# A 93-residue minibinder against a DUF6922 protein

The starting design lay against its target, a DUF6922 domain-containing protein from a Patescibacteria bacterium, using helices 1 and 3. All structures and effects on binding below came from a prediction model, not from laboratory tests.

Target: MNVVPSKFQPLFPSSNIQNLDIQGDKNYIIQTLLKNSTLDGWKWMLETYSNEDVSAVLKTSRLLTPKDVYFWGLFLHVPQSEILCLNKDLQKTPKTSWVY

Starting binder: SKLVKEIIKLEKEIEKLLAKLAKAAAKKRPNGNKKPPKKELKSLQKDIKEIEKLLDETGKKLKKVDPKDRKKLSEDYNDNAKRLELLADVINN

Co-folded model of the target and the binder:
């Protein structure tokens, strides 16, 4: 079975993790853990997914804060220019149109 | 308000140091060669201890802040503490 270990259920309050597919739901799982996790949850994510998979979520997430993506971007070697949340042009857009 | 400003200043300094540490941790990961020289490792461990000191100071000040101001500042504090925990594990592993 390709499921999230049961010990991580508390990190997913809106989902029954037995219904998540590690590959099919990878973007949701990665985004959830990048936003809020334990050390063990972060280590599991980094072991389970490639840096490319985690970086793709980082670049496109609207749920992560600028502080989150700044930290993870440095950790994963993702240029800030490639991250939607840190894009200089988007910093001039009124935030009332954003949904996170 | 003076205490809130002091905490914000501490948390910004912590974030700056965490950014430096995150860059160093990333260098350890990409190549498969996982162990930095002992001299570099000692320097990184010194940086970890400095961040721990600043977090401790921040935590003490947070206990004194008005509850209405405490929620956001405590969230930032907890985020920074968890990020340090990850980076320390990666650097020391």
């Amino acid at each position: 079975m390709n499921v999230v270990p049961s010990k991580f259920q508390p990190l997913f309050p809106s989902s029954n993790i037995q219904n998540l597919d590690i590959q099919g739901d990878k973007n949701y799982i990665i985004q959830t853990l990048l936003k809020n996790s334990t050390l063990d949850g972060w280590k599991w994510m980094l072991e389970t997914y490639s840096n490319e998979d985690v970086s793709a979520v980082l670049k496109t997430s609207r749920l992560l804060t600028p502080k989150d993506v700044y930290f993870w971007g440095l950790f994963l070697h993702v240029p800030q220019s490639e991250i939607l949340c840190l894009n200089k042009d988007l910093q001039k857009t009124p935030k009332t149109s954003w949904v996170y | 308000s003076k205490l809130v400003k002091e905490i914000i200043k501490l948390e910004k300094e912590i974030e700056k140091l965490l950014a430096k540490l995150a860059k160093a941790a990333a260098k350890k990961r990409p190549n498969g060669n996982k162990k930095p020289p002992k001299k570099e490792l000692k320097s990184l461990q010194k940086d970890i201890k400095e961040i721990e000191k600043l977090l401790d100071e921040t935590g003490k000040k947070l206990k004194k802040v008005d509850p209405k101001d405490r929620k956001k500042l405590s969230e930032d504090y907890n985020d920074n503490a968890k990020r340090l925990e990850l980076l320390a594990d990666v650097i020391n592993n």

Binder helix 1 ran along the target's Y70, F71, L74 and F75. Helix 3 set L86 among the target's L39, W42, F71, W72 and F75, with salt bridges nearby. Each round was compared with the reference, the best design up to then.

## Round 1: A26I

Binder A26, in helix 1, rested against target F75 and H77. Computed against the reference, A26I was positive for binding and was carried forward. I26 kept the F75 contact and made a backbone hydrogen bond to H77, as did binder K23. A closer fit along this edge may have helped.

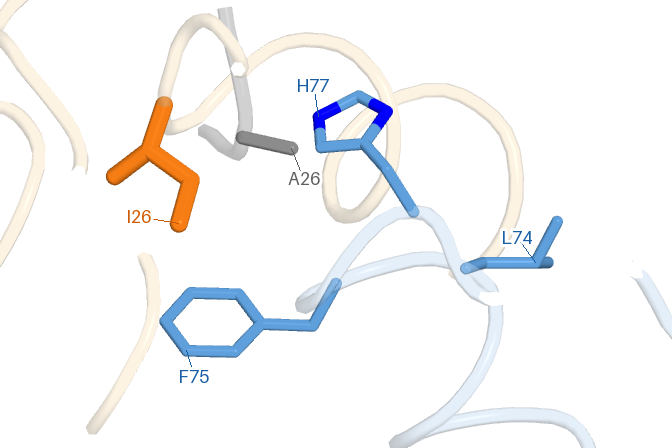
A26I beside target L74, F75 and H77, with the old side chain gray, the new one orange and target residues blue. Here and below, any dashes link polar atoms that lie close in one sampled model; the text follows the consensus of the predictions, so the two can differ.

## Round 2: R83K

Binder R83, in helix 3, paired with target D68 and touched F71 and the like-charged K67. Introducing R83K left predicted affinity about unchanged, and the reference stayed. Lysine lost the salt bridge but moved away from K67 and lay against W42 and F71, perhaps an even trade.

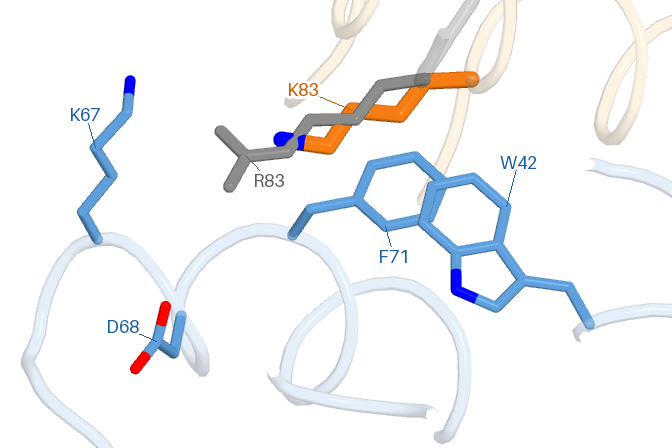
R83K with target W42, K67, D68 and F71.

## Round 3: I26A/P30K/S74E

Binder I26 touched target F75 and hydrogen-bonded to H77, while binder P30 and S74 had no lasting target contact. Together, these swaps boosted modelled binding and became the reference. A26 touched both F75 and H77 and kept the backbone bond, K30 grazed H77, and E74 made no steady contact. Binder R29 gained contacts with target N51 and F75. Replacing proline may have let the end of helix 1 settle, though no swap was isolated here.

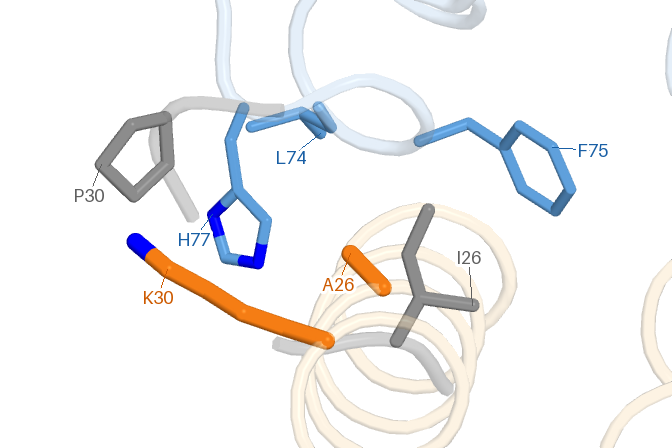
I26A and P30K near target L74, F75 and H77.

## Round 4: L86K

Binder L86 filled the target's hydrophobic pocket of L39, W42, F71, W72 and F75. The computed verdict on L86K was strongly destabilizing for binding. The model could not place the variant reliably, probably because burying a charge among nonpolar side chains is costly.

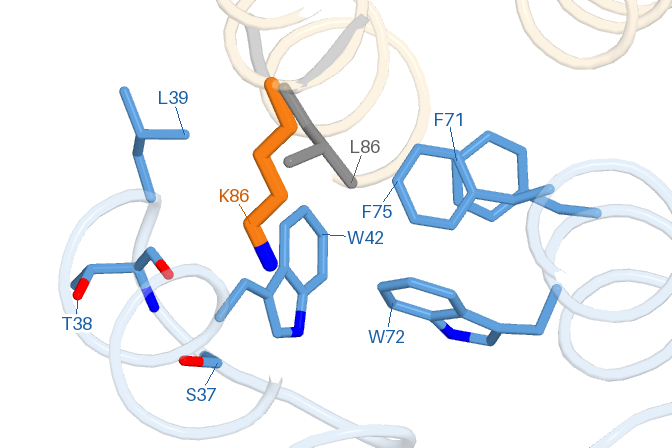
L86K, laid onto the earlier pose, among target L39, W42, F71, W72 and F75.

## Round 5: I8G/E15Y/L73A

Binder E15 formed a salt bridge with target K67; I8 and L73 had no steady target contact. The variant was predicted to lose much affinity and was dropped. The pose shifted: Y15 hydrogen-bonded to the K67 backbone and met Y70 and F71, while binder A22 and K23 lost their hold on L74. Either the lost charge or a fold weakened by smaller residues could have contributed.

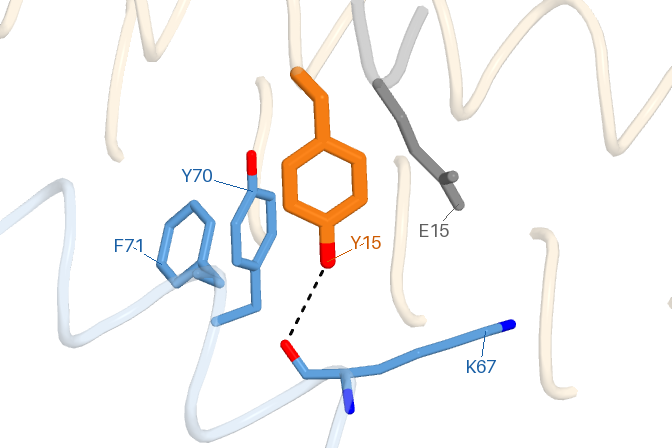
E15Y with target K67, Y70 and F71, the old binder laid onto the new pose.

## Round 6: I8W

Binder I8, early in helix 1, did not engage the target. Against the reference, I8W computed as flat for binding and was not kept. Tryptophan found no steady partner either, so its bulk apparently added nothing.

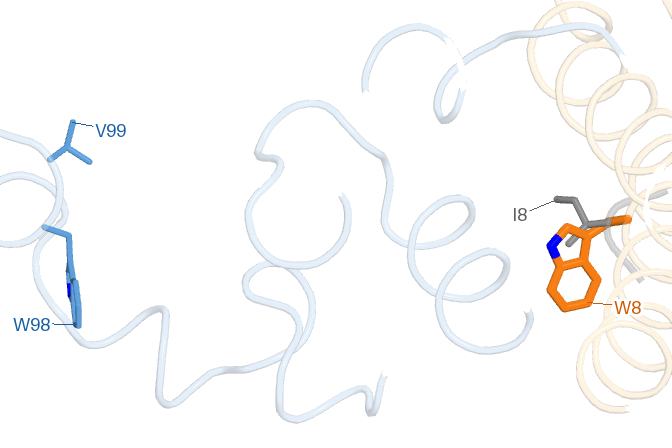
I8W with target W98 and V99.

## Round 7: A25S/R29I/E85T

Binder A25 and R29 leaned on target F75, R29 also hydrogen-bonded to N51, and binder E85 touched L39. Introducing the swaps sharply decreased predicted affinity. In a shifted pose, S25 brushed H77, I29 lay against it, and T85 stayed on L39. Losing the F75 and N51 contacts, along with the salt bridge from binder E15 to K67, plausibly mattered, but blame could not be divided.

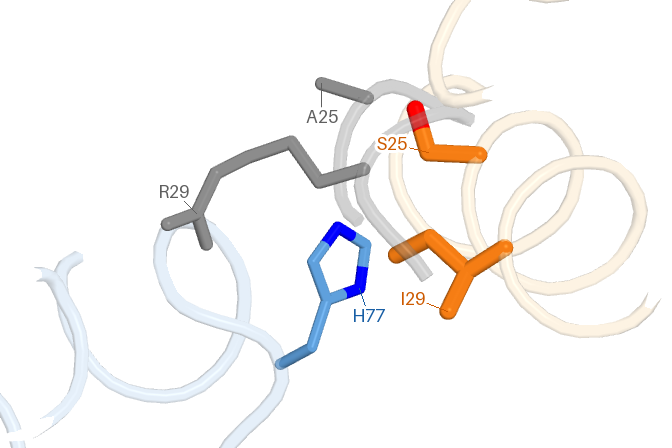
R29I and A25S near target H77, the old binder laid onto the new pose.

## Round 8: A22R

Binder A22 sat against target F71 and L74. The swap greatly reduced modelled binding. Arginine touched the same residues, while binder R83 came close to the like-charged target K67. That repulsion, or a long charged side chain crowding a nonpolar spot, may have been responsible.

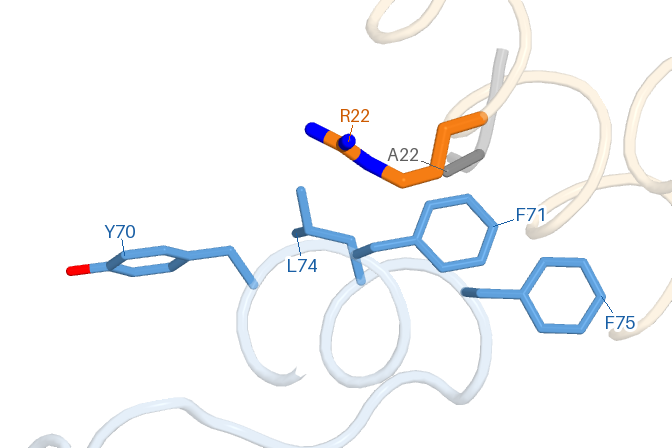
A22R with target Y70, F71, L74 and F75.

## Round 9: K27T

Binder K27 only skimmed target H77. The predicted verdict on K27T was neutral for binding, and the reference stood. Threonine made equally faint contact, suggesting that this rim position contributed little.

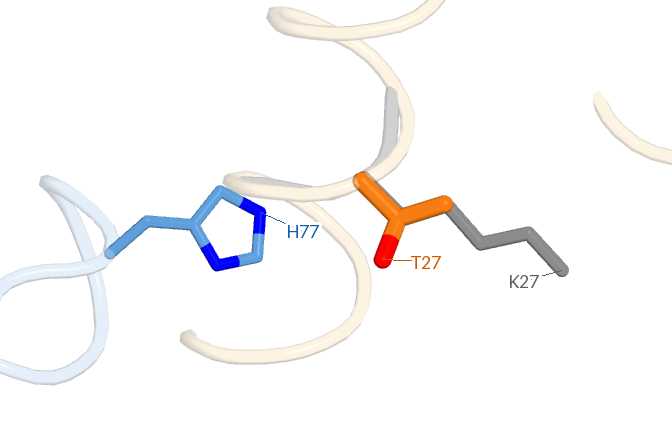
K27T beside target H77.

## Round 10: R83V

Binder R83 bridged to target D68 and lay on F71. The R83V variant was expected to lose considerable affinity. Valine kept F71 but lost the salt bridge. Lysine had been tolerated without that bridge in an earlier background, so length or positive charge may have mattered more than the pairing itself. Valine also suits helices poorly.

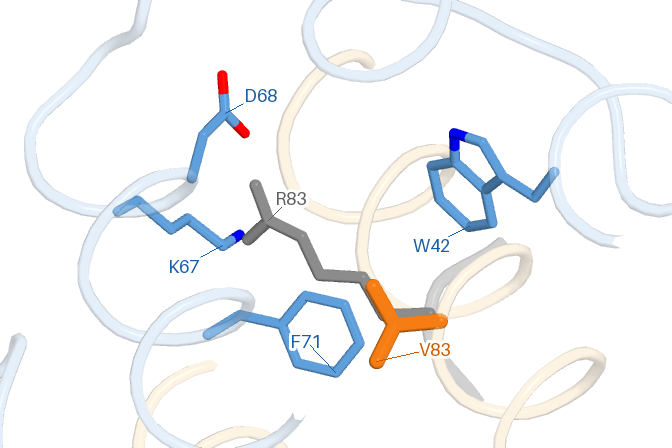
R83V with target W42, K67, D68 and F71.

## Round 11: A26I

Binder A26 touched target F75 and H77, with a backbone hydrogen bond to the latter. Computed against the reference, now carrying K30 and E74, A26I was strongly negative for binding. I26 kept only F75, and binder A22 and K23 lost F71 and L74 respectively. The same swap had helped in round 1, so the room available here apparently depended on the rest of the binder.

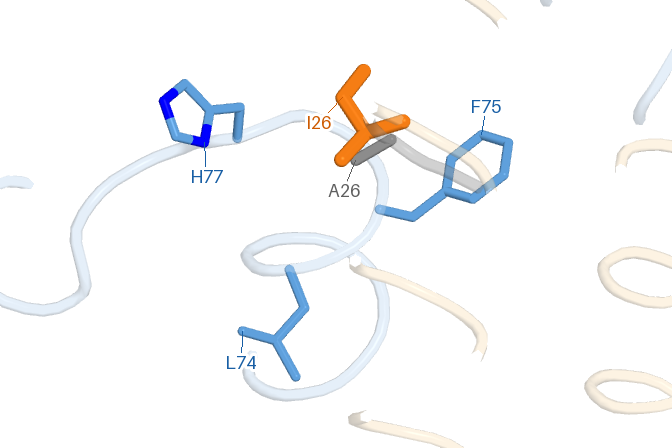
A26I with target L74, F75 and H77.

## Round 12: A25E/L86V/D89F

Binder A25 touched target F75, L86 occupied the pocket, and D89 lay on L39 and paired with K43. Introducing all three swaps cut predicted affinity steeply, and no dependable pose emerged. A charge beside F75, an underfilled pocket and a lost salt bridge were all possible causes.

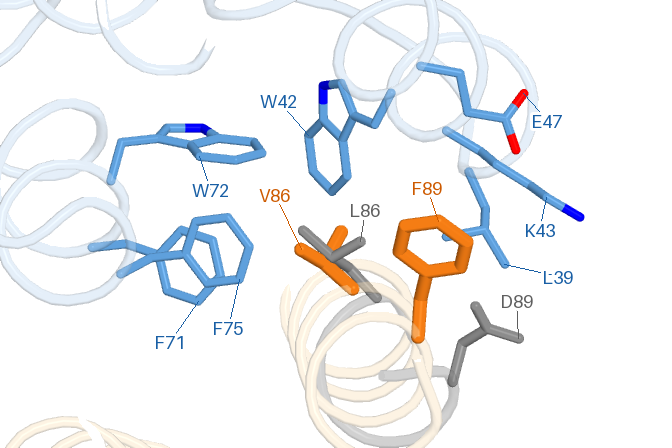
L86V and D89F with target L39, W42, K43, F71, W72 and F75.

## Round 13: D76E

Binder D76, in helix 3, formed a salt bridge with target K67. D76E reduced modelled binding and was set aside. Glutamate kept the bridge, and farther along binder D89 lost touch with target L39. These contacts did not clearly explain the decline.

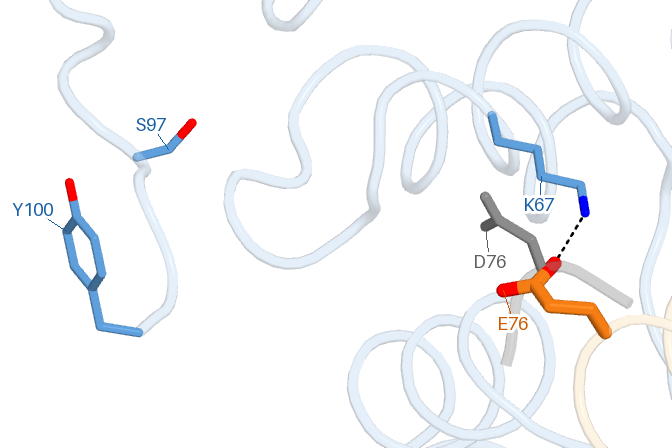
D76E with target K67, S97 and Y100.

## Round 14: L73F

Binder L73, in helix 3, had no persistent target contact. The computed verdict on L73F was neutral, so leucine stayed. Phenylalanine likewise stayed off the interface, which probably explained the lack of effect.

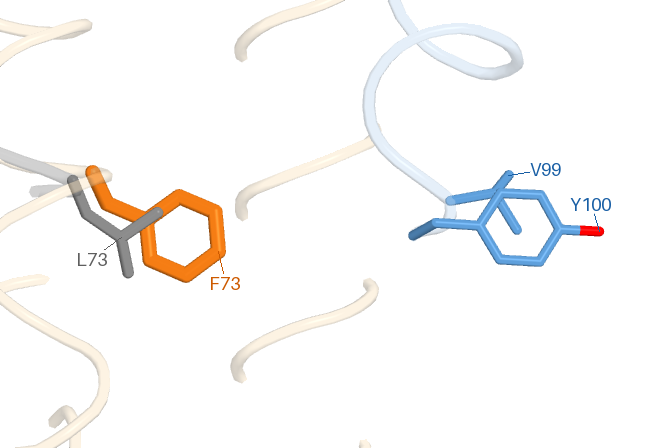
L73F with target V99 and Y100.

## Round 15: A22S/A26L/L86V

Binder A22 met target F71 and L74, A26 met F75 and H77, and L86 sat in the pocket. This variant was predicted to lose much of its affinity, and its placement was uncertain. As in round 12, valine may have filled the pocket poorly, but it was never tested alone.

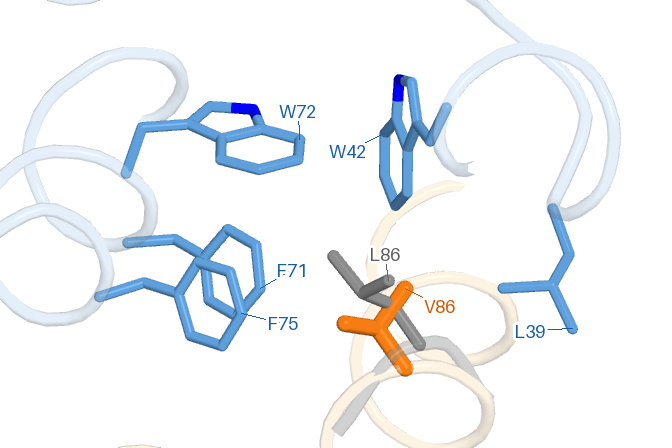
L86V among target L39, W42, F71, W72 and F75.

## Round 16: A22G/A26L/D89K

Binder A22 and A26 lined the target's stretch from F71 to H77, and D89 paired with target K43. The combination computed as strongly negative for binding, with no trustworthy pose. Glycine could have loosened helix 1, leucine could have crowded it, and lysine could have repelled K43.

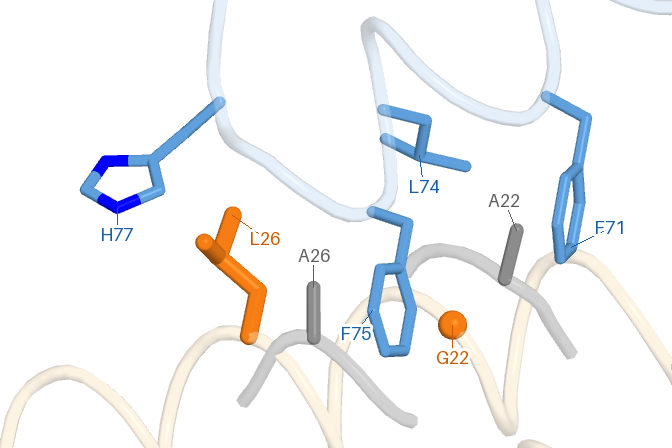
A26L and A22G with target F71, L74, F75 and H77.

## Round 17: D89Y

Binder D89 touched target L39 and formed a salt bridge with K43. Introducing D89Y greatly decreased predicted affinity. Tyrosine lay against K43 without the charge pairing, and the pose shifted, pulling binder E15 off K67 and A22 off F71. The acid probably helped anchor the binder, consistent with the other variants at this position.

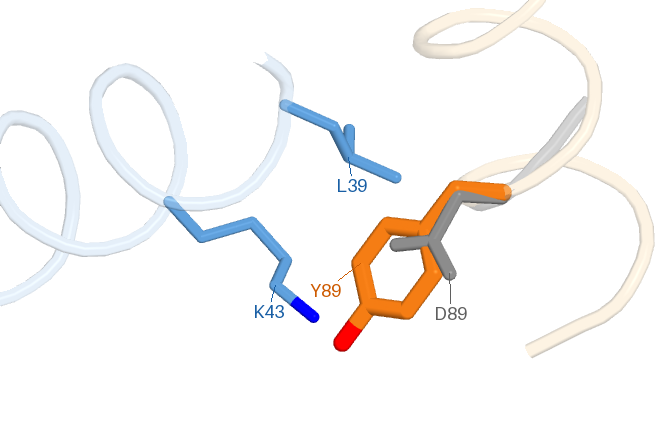
D89Y with target L39 and K43.

## The final design

The best design was the round 3 reference, which differed from the start only by P30K/S74E. It was predicted to bind far better than the start, with a confidently modelled interface.

Final binder: SKLVKEIIKLEKEIEKLLAKLAKAAAKKRKNGNKKPPKKELKSLQKDIKEIEKLLDETGKKLKKVDPKDRKKLEEDYNDNAKRLELLADVINN

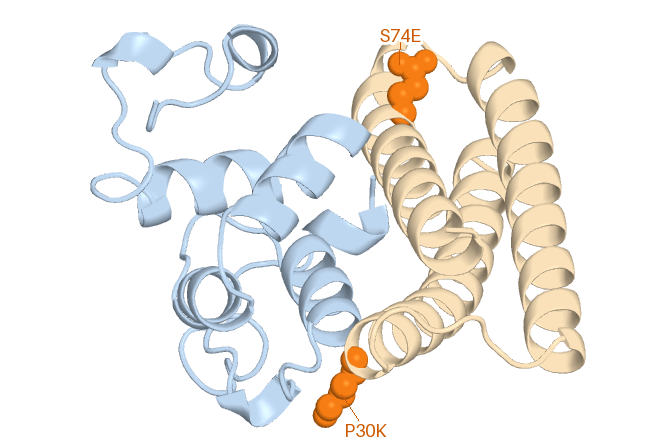
The final complex, target pale blue and binder pale orange, with side chains that differ from the start as orange spheres.

## What this target wants

The predictions favored a hydrophobic center: leucine at binder position 86 in the target's L39/W42/F71/W72/F75 pocket, flanked by binder L87 and V90. Along helix 1, they favored alanine at 22 and, in the final background, at 26. Binder A25 and R29 also covered target F75, though neither was changed alone.

Around that center, the favored design placed binder D89 against target K43, and binder E15 and D76 against target K67, with aspartate preferred to glutamate at 76. Binder K82 hydrogen-bonded to target N36 and S37, and position 83 suited a long, positive side chain.

The predictions argued against charge in the pocket, arginine at 22, valine at 83 and losing the acid at 89. Single swaps at binder positions 8, 27 and 73 made little modelled difference.